# Reading a minibinder interface, one replacement at a time

The target is a helix-turn-helix domain-containing protein from Bacilli, and this sequence may be just one domain of it.

Target: MIGTHIRDLRSARQMSQDELGKLVNIDQTLISRVERNHRKVTVDELPKFAKALGVSTEDLLNGEKVSR

Starting design: SLEREGYRLAEELREAVKARSRERIVEAFKKIKEYAKEDPEVASRLENEISYEEEYGEEGELTEQDYEDFYNLGLRAIREFLEKRAAAAASQ

Folding the sequences together gives this model.
Amino acid sequence: MIGTHIRDLRSARQMSQDELGKLVNIDQTLISRVERNHRKVTVDELPKFAKALGVSTEDLLNGEKVSR
Amino acid sequence: SLEREGYRLAEELREAVKARSRERIVEAFKKIKEYAKEDPEVASRLENEISYEEEYGEEGELTEQDYEDFYNLGLRAIREFLEKRAAAAASQ
């Protein structure tokens, strides 16, 4: 699921939820919800997450695992 | 004053969260957004979540952690707005 993938990518970059939230303009508590798959990533948000995490939107949607 | 209105908005949000009412929480977020409209960064973060809850909010069940997250989001928005306003005034 995309939330788990986002968490893996963020953790691999040693980025905090607060830092990711600032990059995508989402509050850090809602980043936690995204990573727990309790909040969806909208079509408008997907490119922002991809840019912040250094991957393509296709990589996010395909759920590729981030190497540690 | 901005501080007094901020406290009133936080109280309204707290009551909406206690009621576990998604609709009242979104209403409280809209009022906080209008209150903080001179800070586009804070206002757009609230608008992002308002739009999300209006489009997807009836999908799936909210947990107790979700309600706590909503309360903290609103409080953080109010606090950030007030802190930035105070910092701007201090630099005059």
């Amino acid at each position: 699921m995309i939330g788990t993938h986002i968490r893996d990518l963020r953790s691999a970059r040693q980025m905090s939820q607060d830092e990711l939230g600032k990059l995508v303009n989402i509050d850090q508590t809602l980043i936690s919800r995204v990573e727990r798959n309790h909040r969806k990533v909208t079509v408008d948000e997907l490119p922002k997450f991809a840019k912040a995490l250094g991957v393509s939107t296709e990589d996010l949607l395909n759920g590729e695992k981030v190497s540690r | 004053s901005l501080e007094r209105e901020g406290y009133r908005l936080a109280e309204e949000l707290r009551e909406a969260v206690k009621a576990r009412s998604r609709e009242r929480i979104v209403e409280a977020f809209k009022k906080i957004k209008e209150y903080a409209k001179e800070d586009p960064e804070v206002a757009s973060r609230l608008e992002n979540e308002i739009s999300y809850e209006e489009e997807y909010g009836e999908e799936g069940e909210l947990t107790e952690q979700d309600y706590e997250d909503f309360y903290n989001l609103g409080l953080r928005a109010i606090r950030e707005f007030l802190e930035k306003r105070a910092a701007a005034a201090a630099s005059q």

The 92-residue minibinder meets its target mainly through helices 3 and 4. On helix 3, Ser44, Arg45 and Asn48 gather around the target's Asn25, while Tyr52 and Tyr56 rest against the loop carrying its Lys40. On helix 4, Leu73 and Arg76 flank the target's Asp27. Acidic side chains from both helices face the target's Arg33.

All structures and binding outcomes here are computed, not measured. Each variant is made from the running best and compared with it.

## Asn48Ala

Does Asn48Ala render the binder less effective at binding the target?

Result: Yes, it is predicted to be less effective.

Asn48, on helix 3, hydrogen-bonds to the backbone of the target's Asn25. Alanine's methyl group cannot do that, which may explain the loss, although the variant's placement is too uncertain to tell. Asparagine stays.

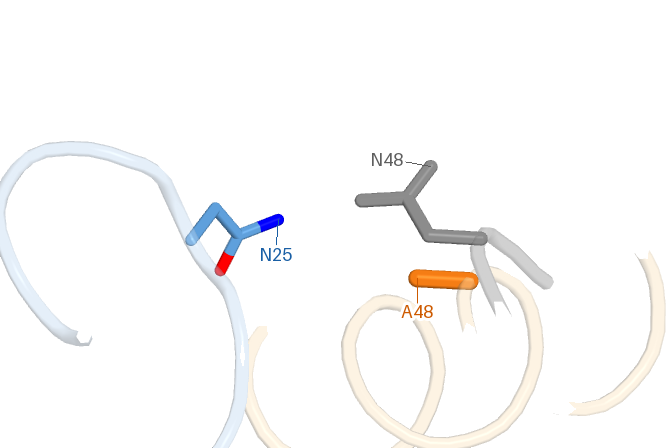
Asn48Ala beside the target's Asn25, with the old side chain gray, the new one orange and target residues blue. Throughout, dashed lines are the polar contacts of just the one model drawn; the text follows the consensus of the predictions, so the two can differ.

## Asp66Trp

Does Asp66Trp give better affinity than the running best has?

Result: Yes, better predicted affinity.

Asp66, on helix 4, forms a salt bridge with the target's Arg33 and a hydrogen bond with its His38. Tryptophan instead packs against Arg33, and aromatic rings often suit arginine's flat charged end.

The binder's Glu49 and Glu53 lose their bridges to Arg33, while its Arg45 and the backbone of Glu41 gain hydrogen bonds to the target's Asn25. Asn48 switches from Asn25 to the target's Glu45. The benefit may lie partly in this rearrangement. Trp66 is carried forward.

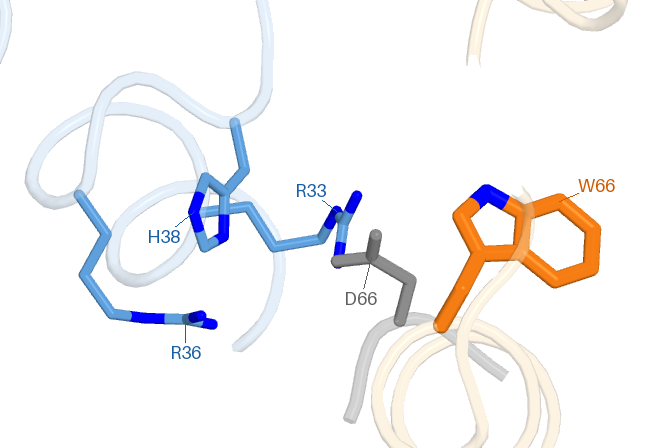
Asp66Trp with the target's Arg33, Arg36 and His38.

## Gly60Glu

Is binding preserved in the Gly60Glu variant?

Result: Preserved and improved, according to the prediction.

Position 60 lies in a binder loop, and neither residue keeps steady contact with the target, so contacts don't explain the gain. Glutamate might restrain the loop or complement the positive charge on this face of the target. It joins the running best.

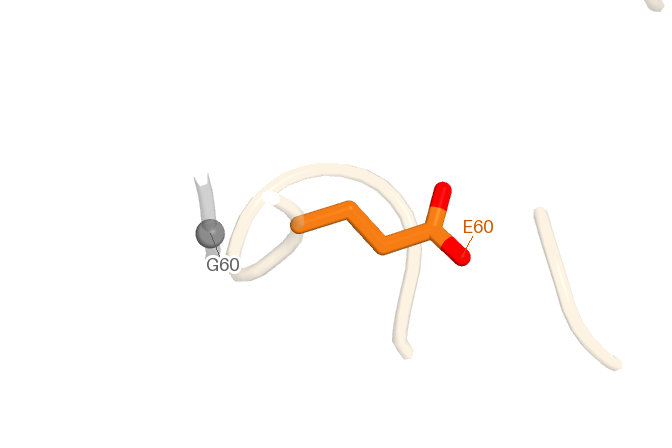
Gly60Glu, with no target residue close enough to draw.

## Arg76Lys

What does Arg76Lys do to target engagement?

Result: Much weaker engagement is predicted.

Arg76, on helix 4, bridges to the target's Asp27 and hydrogen-bonds to its Thr29. Lysine keeps the bridge and packs against Asp27, but the Thr29 bond disappears, as do the bonds from binder residues 41 and 45 to the target's Asn25. Charge alone seems insufficient, perhaps because arginine reaches farther and offers more hydrogen-bond donors. Arginine stays.

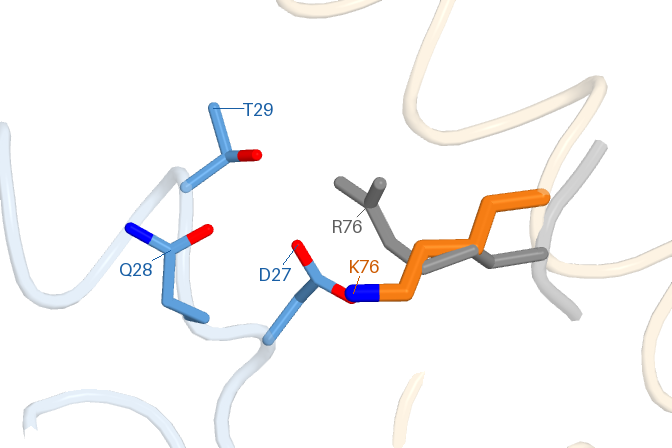
Arg76Lys with the target's Asp27, Gln28 and Thr29.

## Asn48Arg

True or false: with Asn48Arg, the binder no longer binds as well as the running best.

Result: True, it is expected to bind less well.

Arginine gives up asparagine's hydrogen bond to the target's Glu45, bonds to the backbone of its Asn25, and packs against Ile26 and Glu45. It also brings positive charge close to the target's Lys48, and repulsion may outweigh the new contacts. With alanine also unfavorable, the site seems to prefer a compact, neutral, polar group. Asn48 remains.

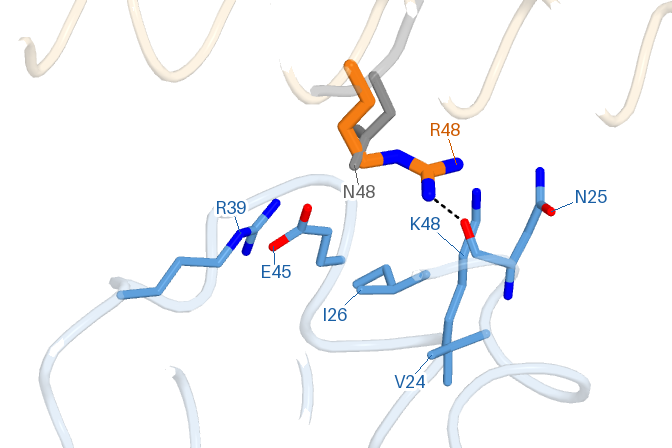
Asn48Arg among the target's Asn25, Ile26, Glu45, Lys48 and their neighbors.

## Leu73Ile

Does binding get worse or better with Leu73Ile?

Result: Much worse, by the prediction.

Both isomers pack against the target's Asp27 and Leu30 from helix 4. With isoleucine, however, the binder shifts on the target, and its Asn48 loses the bond to the target's Glu45. Isoleucine branches closer to the backbone, so this spot probably demands a particular shape as well as hydrophobicity. Leucine is retained.

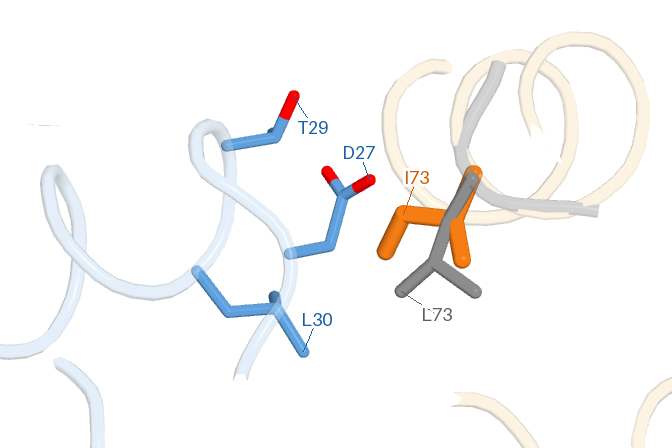
Leu73Ile against the target's Asp27, Thr29 and Leu30.

## Glu49Asp

Does Glu49Asp make the binder less effective?

Result: Yes, far less effective in the model.

Glu49, on helix 3, lies against the target's Leu30 and bridges to its Arg39. Aspartate has the same charge on a shorter stalk, which may position it poorly, and it is less favorable in helices. No reliable bound arrangement emerges to test either idea. Glutamate stays for now.

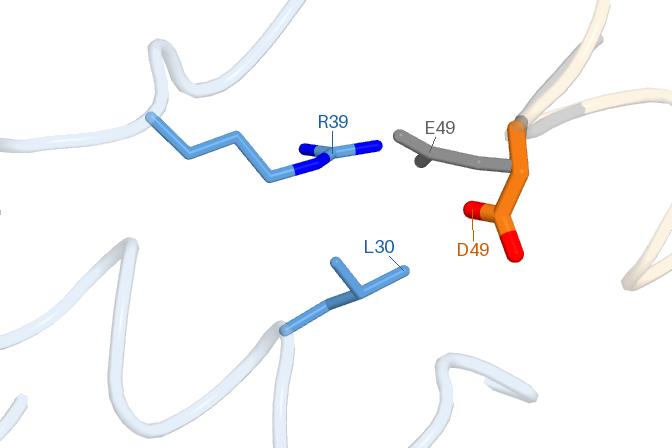
Glu49Asp laid onto the earlier design's pose, with the target's Leu30 and Arg39.

## Glu49Val/Tyr56Trp/Glu59Gln

Does Glu49Val/Tyr56Trp/Glu59Gln improve on the affinity of the running best?

Result: No, predicted affinity is far poorer.

All three sit on helix 3. Valine keeps the contact with the target's Leu30 but cannot bridge to Arg39. Trp56 packs against the target's Lys40 as tyrosine does, and residue 59 only grazes it in either form.

Elsewhere, the binder's Asn48 gains a bond to Arg39, but Ser44 lets go of the target's Asn25, Asp69 of Arg33, and Phe70 of Leu30. No single replacement can be blamed, and none is kept.

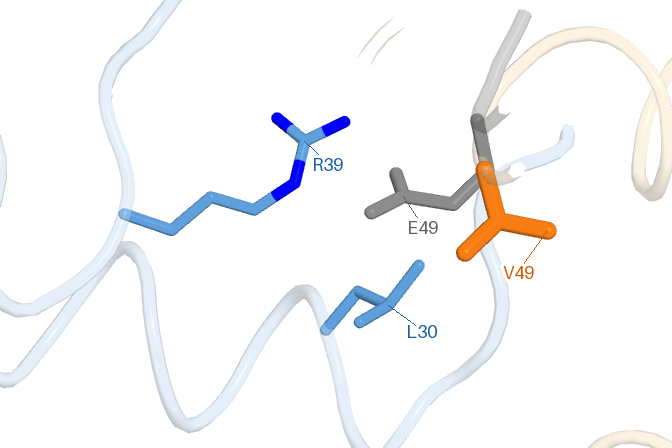
Glu49Val with the target's Leu30 and Arg39.

## Leu73Tyr

Is binding preserved in the Leu73Tyr variant?

Result: No, it is predicted to fall sharply.

The model cannot place this variant with confidence. Tyrosine's large, rigid ring may not fit where leucine nestles against the target's Asp27 and Leu30. Like the isoleucine result, this suggests a shape-selective spot. Leu73 stays.

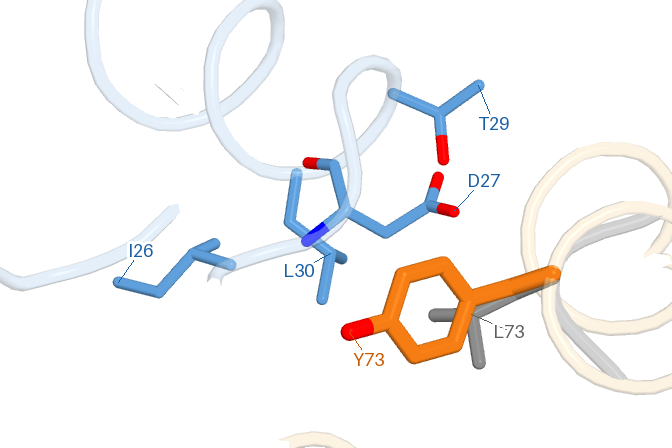
Leu73Tyr laid onto the earlier design's pose, with the target's Ile26, Asp27, Thr29 and Leu30.

## Phe70Glu

What is the consequence of Phe70Glu for target engagement?

Result: Probably stronger engagement, the model says.

On helix 4, phenylalanine's packing against the target's Leu30 gives way to a salt bridge with its Arg33, and the binder's Trp66 regains contact with that arginine. Pairing Arg33 with both an acid and a ring plausibly outweighs the lost packing. The binder's Arg76 also loses its bond to the target's Thr29, so that bond alone seems dispensable. Glu70 is carried forward.

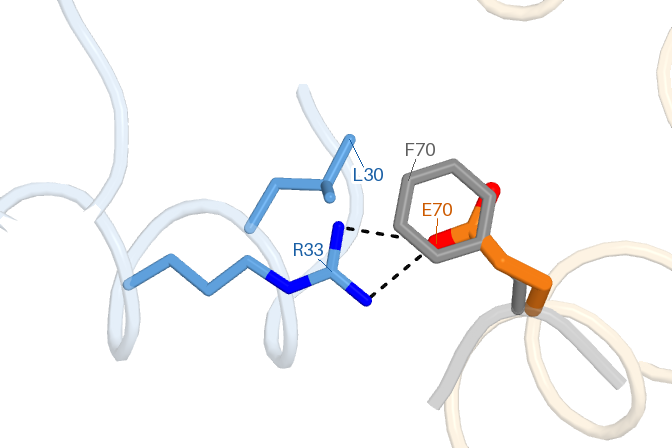
Phe70Glu with the target's Leu30 and Arg33.

## Glu41Phe/Glu49Ser/Arg76Met

True or false: Glu41Phe/Glu49Ser/Arg76Met binds less well than the running best.

Result: True, predicted binding is much weaker.

Serine cannot reproduce Glu49's bridge to the target's Arg39, nor methionine Arg76's bridge to its Asp27. Glu41, on helix 3, bonds to the target's Asn25 through the backbone, which phenylalanine could in principle still do. With three replacements and no dependable complex, the cause stays unresolved. The variant is set aside.

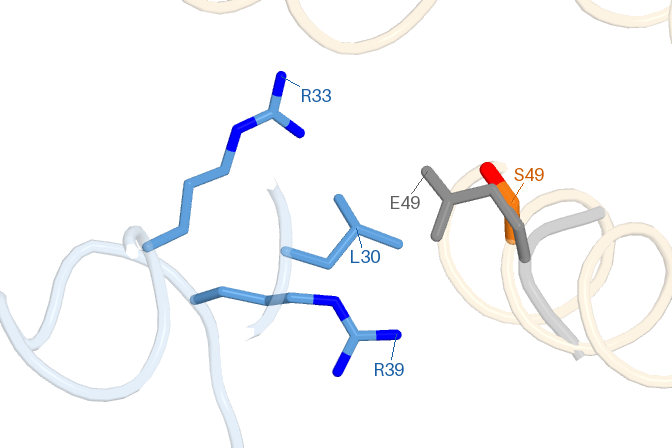
Glu49Ser laid onto the earlier design's pose, with the target's Leu30, Arg33 and Arg39.

## Ser44Glu/Glu49Tyr/Glu53Gln

Does binding get worse or better with Ser44Glu/Glu49Tyr/Glu53Gln?

Result: Better, most likely, going by the prediction.

All three lie on helix 3. Position 44 trades a hydrogen bond to the target's Asn25 for a salt bridge with its Lys48. Tyr49 gives up the Arg39 bridge and only brushes Leu30, while residue 53 has no lasting target contact before or after. The binder's Arg76 recovers its bond to the target's Thr29.

The new bridge is an appealing explanation, but its effect isn't isolated. Evidently, the design can do without an acid at 49 in this setting. All three replacements are kept.

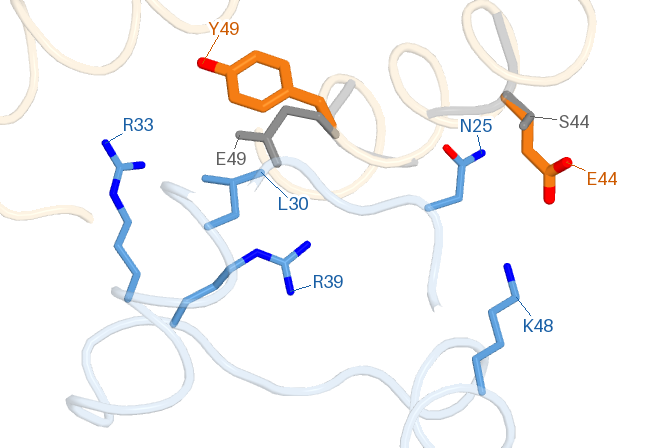
Glu49Tyr and Ser44Glu with the target's Asn25, Leu30, Arg33, Arg39 and Lys48.

## Glu41Asn

Does Glu41Asn render the binder less effective?

Result: No, it is predicted to be about equally effective.

Asparagine keeps the backbone hydrogen bond to the target's Asn25 and adds one through its side chain. An exposed hydrogen bond competes with water, which may be why the addition brings no clear gain. Glu41 stays.

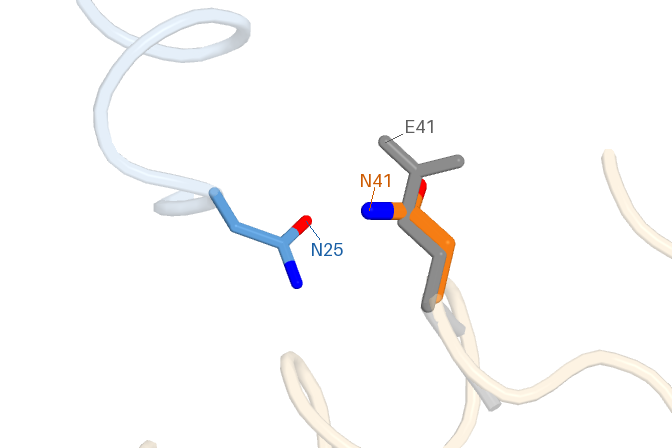
Glu41Asn beside the target's Asn25.

## Val17Leu/Asn48Gly/Tyr49Phe

Does Val17Leu/Asn48Gly/Tyr49Phe give better affinity than the running best has?

Result: No, far poorer predicted affinity.

Residue 17, on helix 1, stays out of steady contact with the target, and Phe49 skims the target's Leu30 just as tyrosine does. Glycine removes Asn48's bond to the target's Glu45 and may loosen helix 3. The earlier results at 48 make it the leading suspect, though the other replacements could contribute. None is adopted.

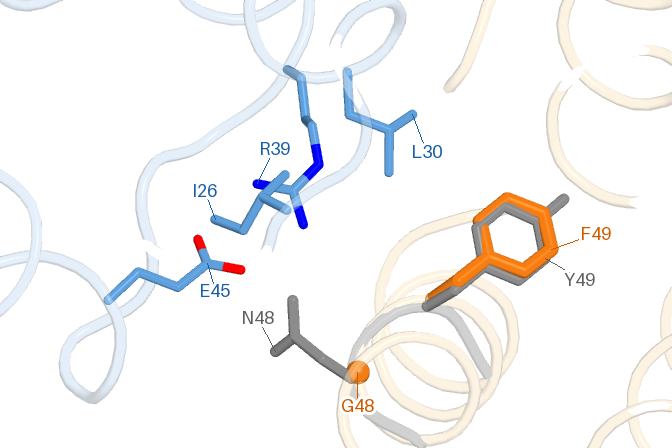
Asn48Gly and Tyr49Phe with the target's Ile26, Leu30, Arg39 and Glu45.

## Glu44Ser/Ser51Glu/Glu60Gly

Is binding preserved in the Glu44Ser/Ser51Glu/Glu60Gly variant?

Result: No, it is reduced in the prediction.

Ser44 returns to the target's Asn25, giving up the bridge to its Lys48. Position 51, on helix 3, holds no steady contact either way, and residue 60 goes from grazing the target's Arg33 to grazing its His38. The binder's Asn48 gains a bond to the target's Arg39, while Asp69 loses its bridge to Arg33.

The decline fits a benefit from Glu44, Glu60 or both, but cannot separate them from the change at 51. The running best stands.

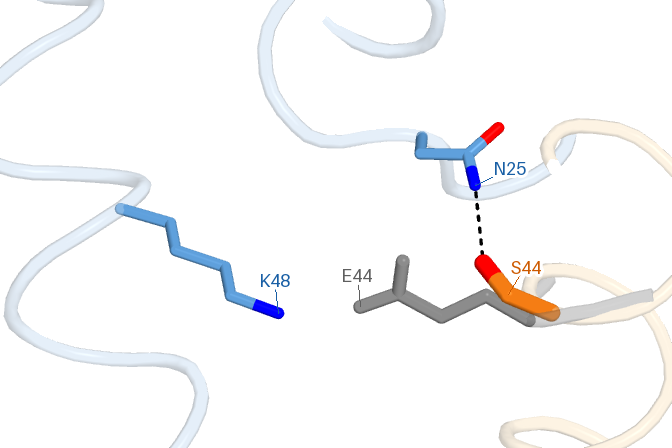
Glu44Ser with the target's Asn25 and Lys48.

## Glu60Gln

What does Glu60Gln do to target engagement?

Result: Essentially no change is predicted.

Both side chains make only glancing contact with the target's Arg33. Since neutral glutamine serves as well, the earlier gain over glycine probably owes more to loop behavior than to charge. Glu60 remains.

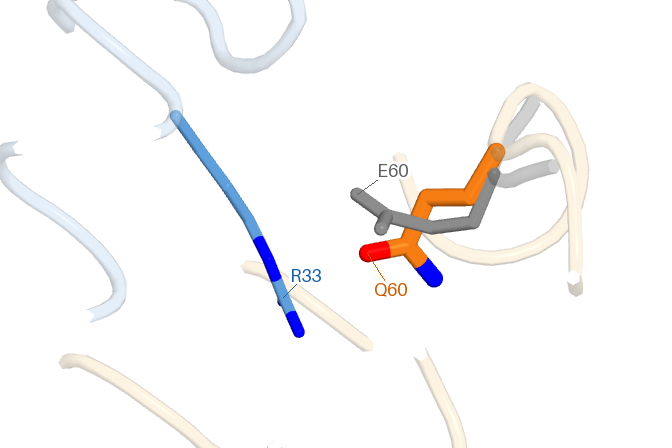
Glu60Gln near the target's Arg33.

## Asn48Tyr/Glu70Trp/Leu73Arg

True or false: Asn48Tyr/Glu70Trp/Leu73Arg binds less well than the running best.

Result: True, it is expected to bind far less well.

Bulky rings replace the binder's polar partners for the target's Glu45 and Arg33, and a long, charged side chain replaces the leucine against Asp27 and Leu30. Any of these could hurt, and the model finds no convincing placement to distinguish them. The variant is dropped.

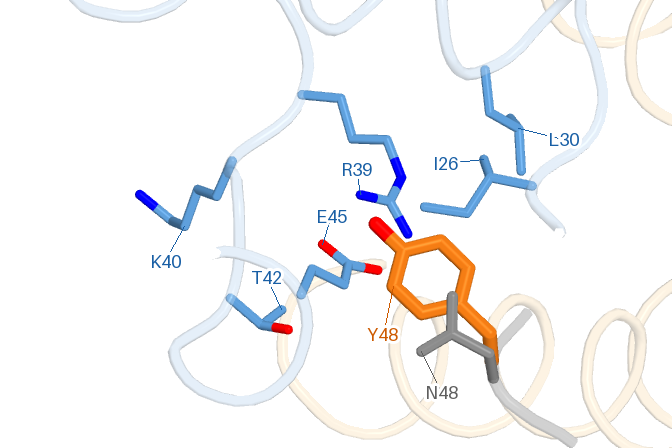
Asn48Tyr laid onto the earlier design's pose, with target residues including Ile26, Arg39 and Glu45.

## What this target wants

The overall best design carries Ser44Glu/Glu49Tyr/Glu53Gln/Gly60Glu/Asp66Trp/Phe70Glu. It is predicted to bind far better than the starting design, with a confidently modelled interface.

Final design: SLEREGYRLAEELREAVKARSRERIVEAFKKIKEYAKEDPEVAERLENYISYQEEYGEEEELTEQWYEDEYNLGLRAIREFLEKRAAAAASQ

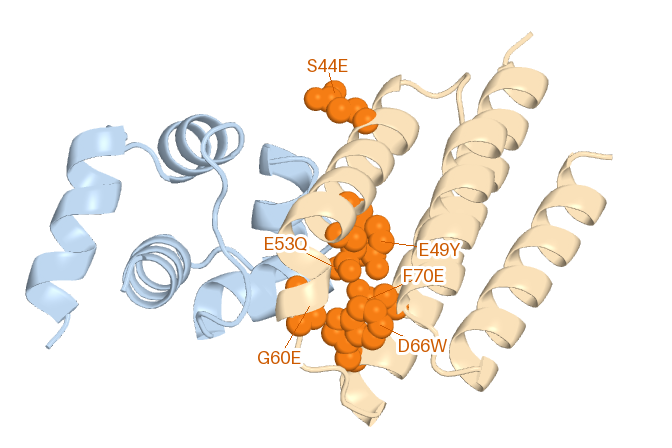
The final complex, with the target pale blue, the binder pale orange and side chains that differ from the start as orange spheres.

On helix 4, the predictions favor leucine at 73 against the target's Asp27 and Leu30, arginine at 76 for Asp27, and acids at 69 and 70 facing Arg33. Tryptophan is preferred to aspartate at 66, although it is not among the final design's main contacts. In the preceding loop, glutamate or glutamine suits position 60.

On helix 3, they favor a compact, neutral asparagine at binder position 48 for the target's Glu45 and, more tentatively, glutamate at 44 for the target's Lys48. The binder's Arg45 and the backbone of residue 41 hold the target's Asn25. Tyr52, Tyr56 and Glu59 engage the Lys40 loop, though none is tested alone.

The predictions argue against removing the polar group at binder position 48 or adding positive charge there, against isoleucine or tyrosine at 73, and against lysine at 76 or aspartate at 49. Even replacements that preserve charge or hydrophobicity can cost much predicted affinity here, so length and shape deserve equal attention.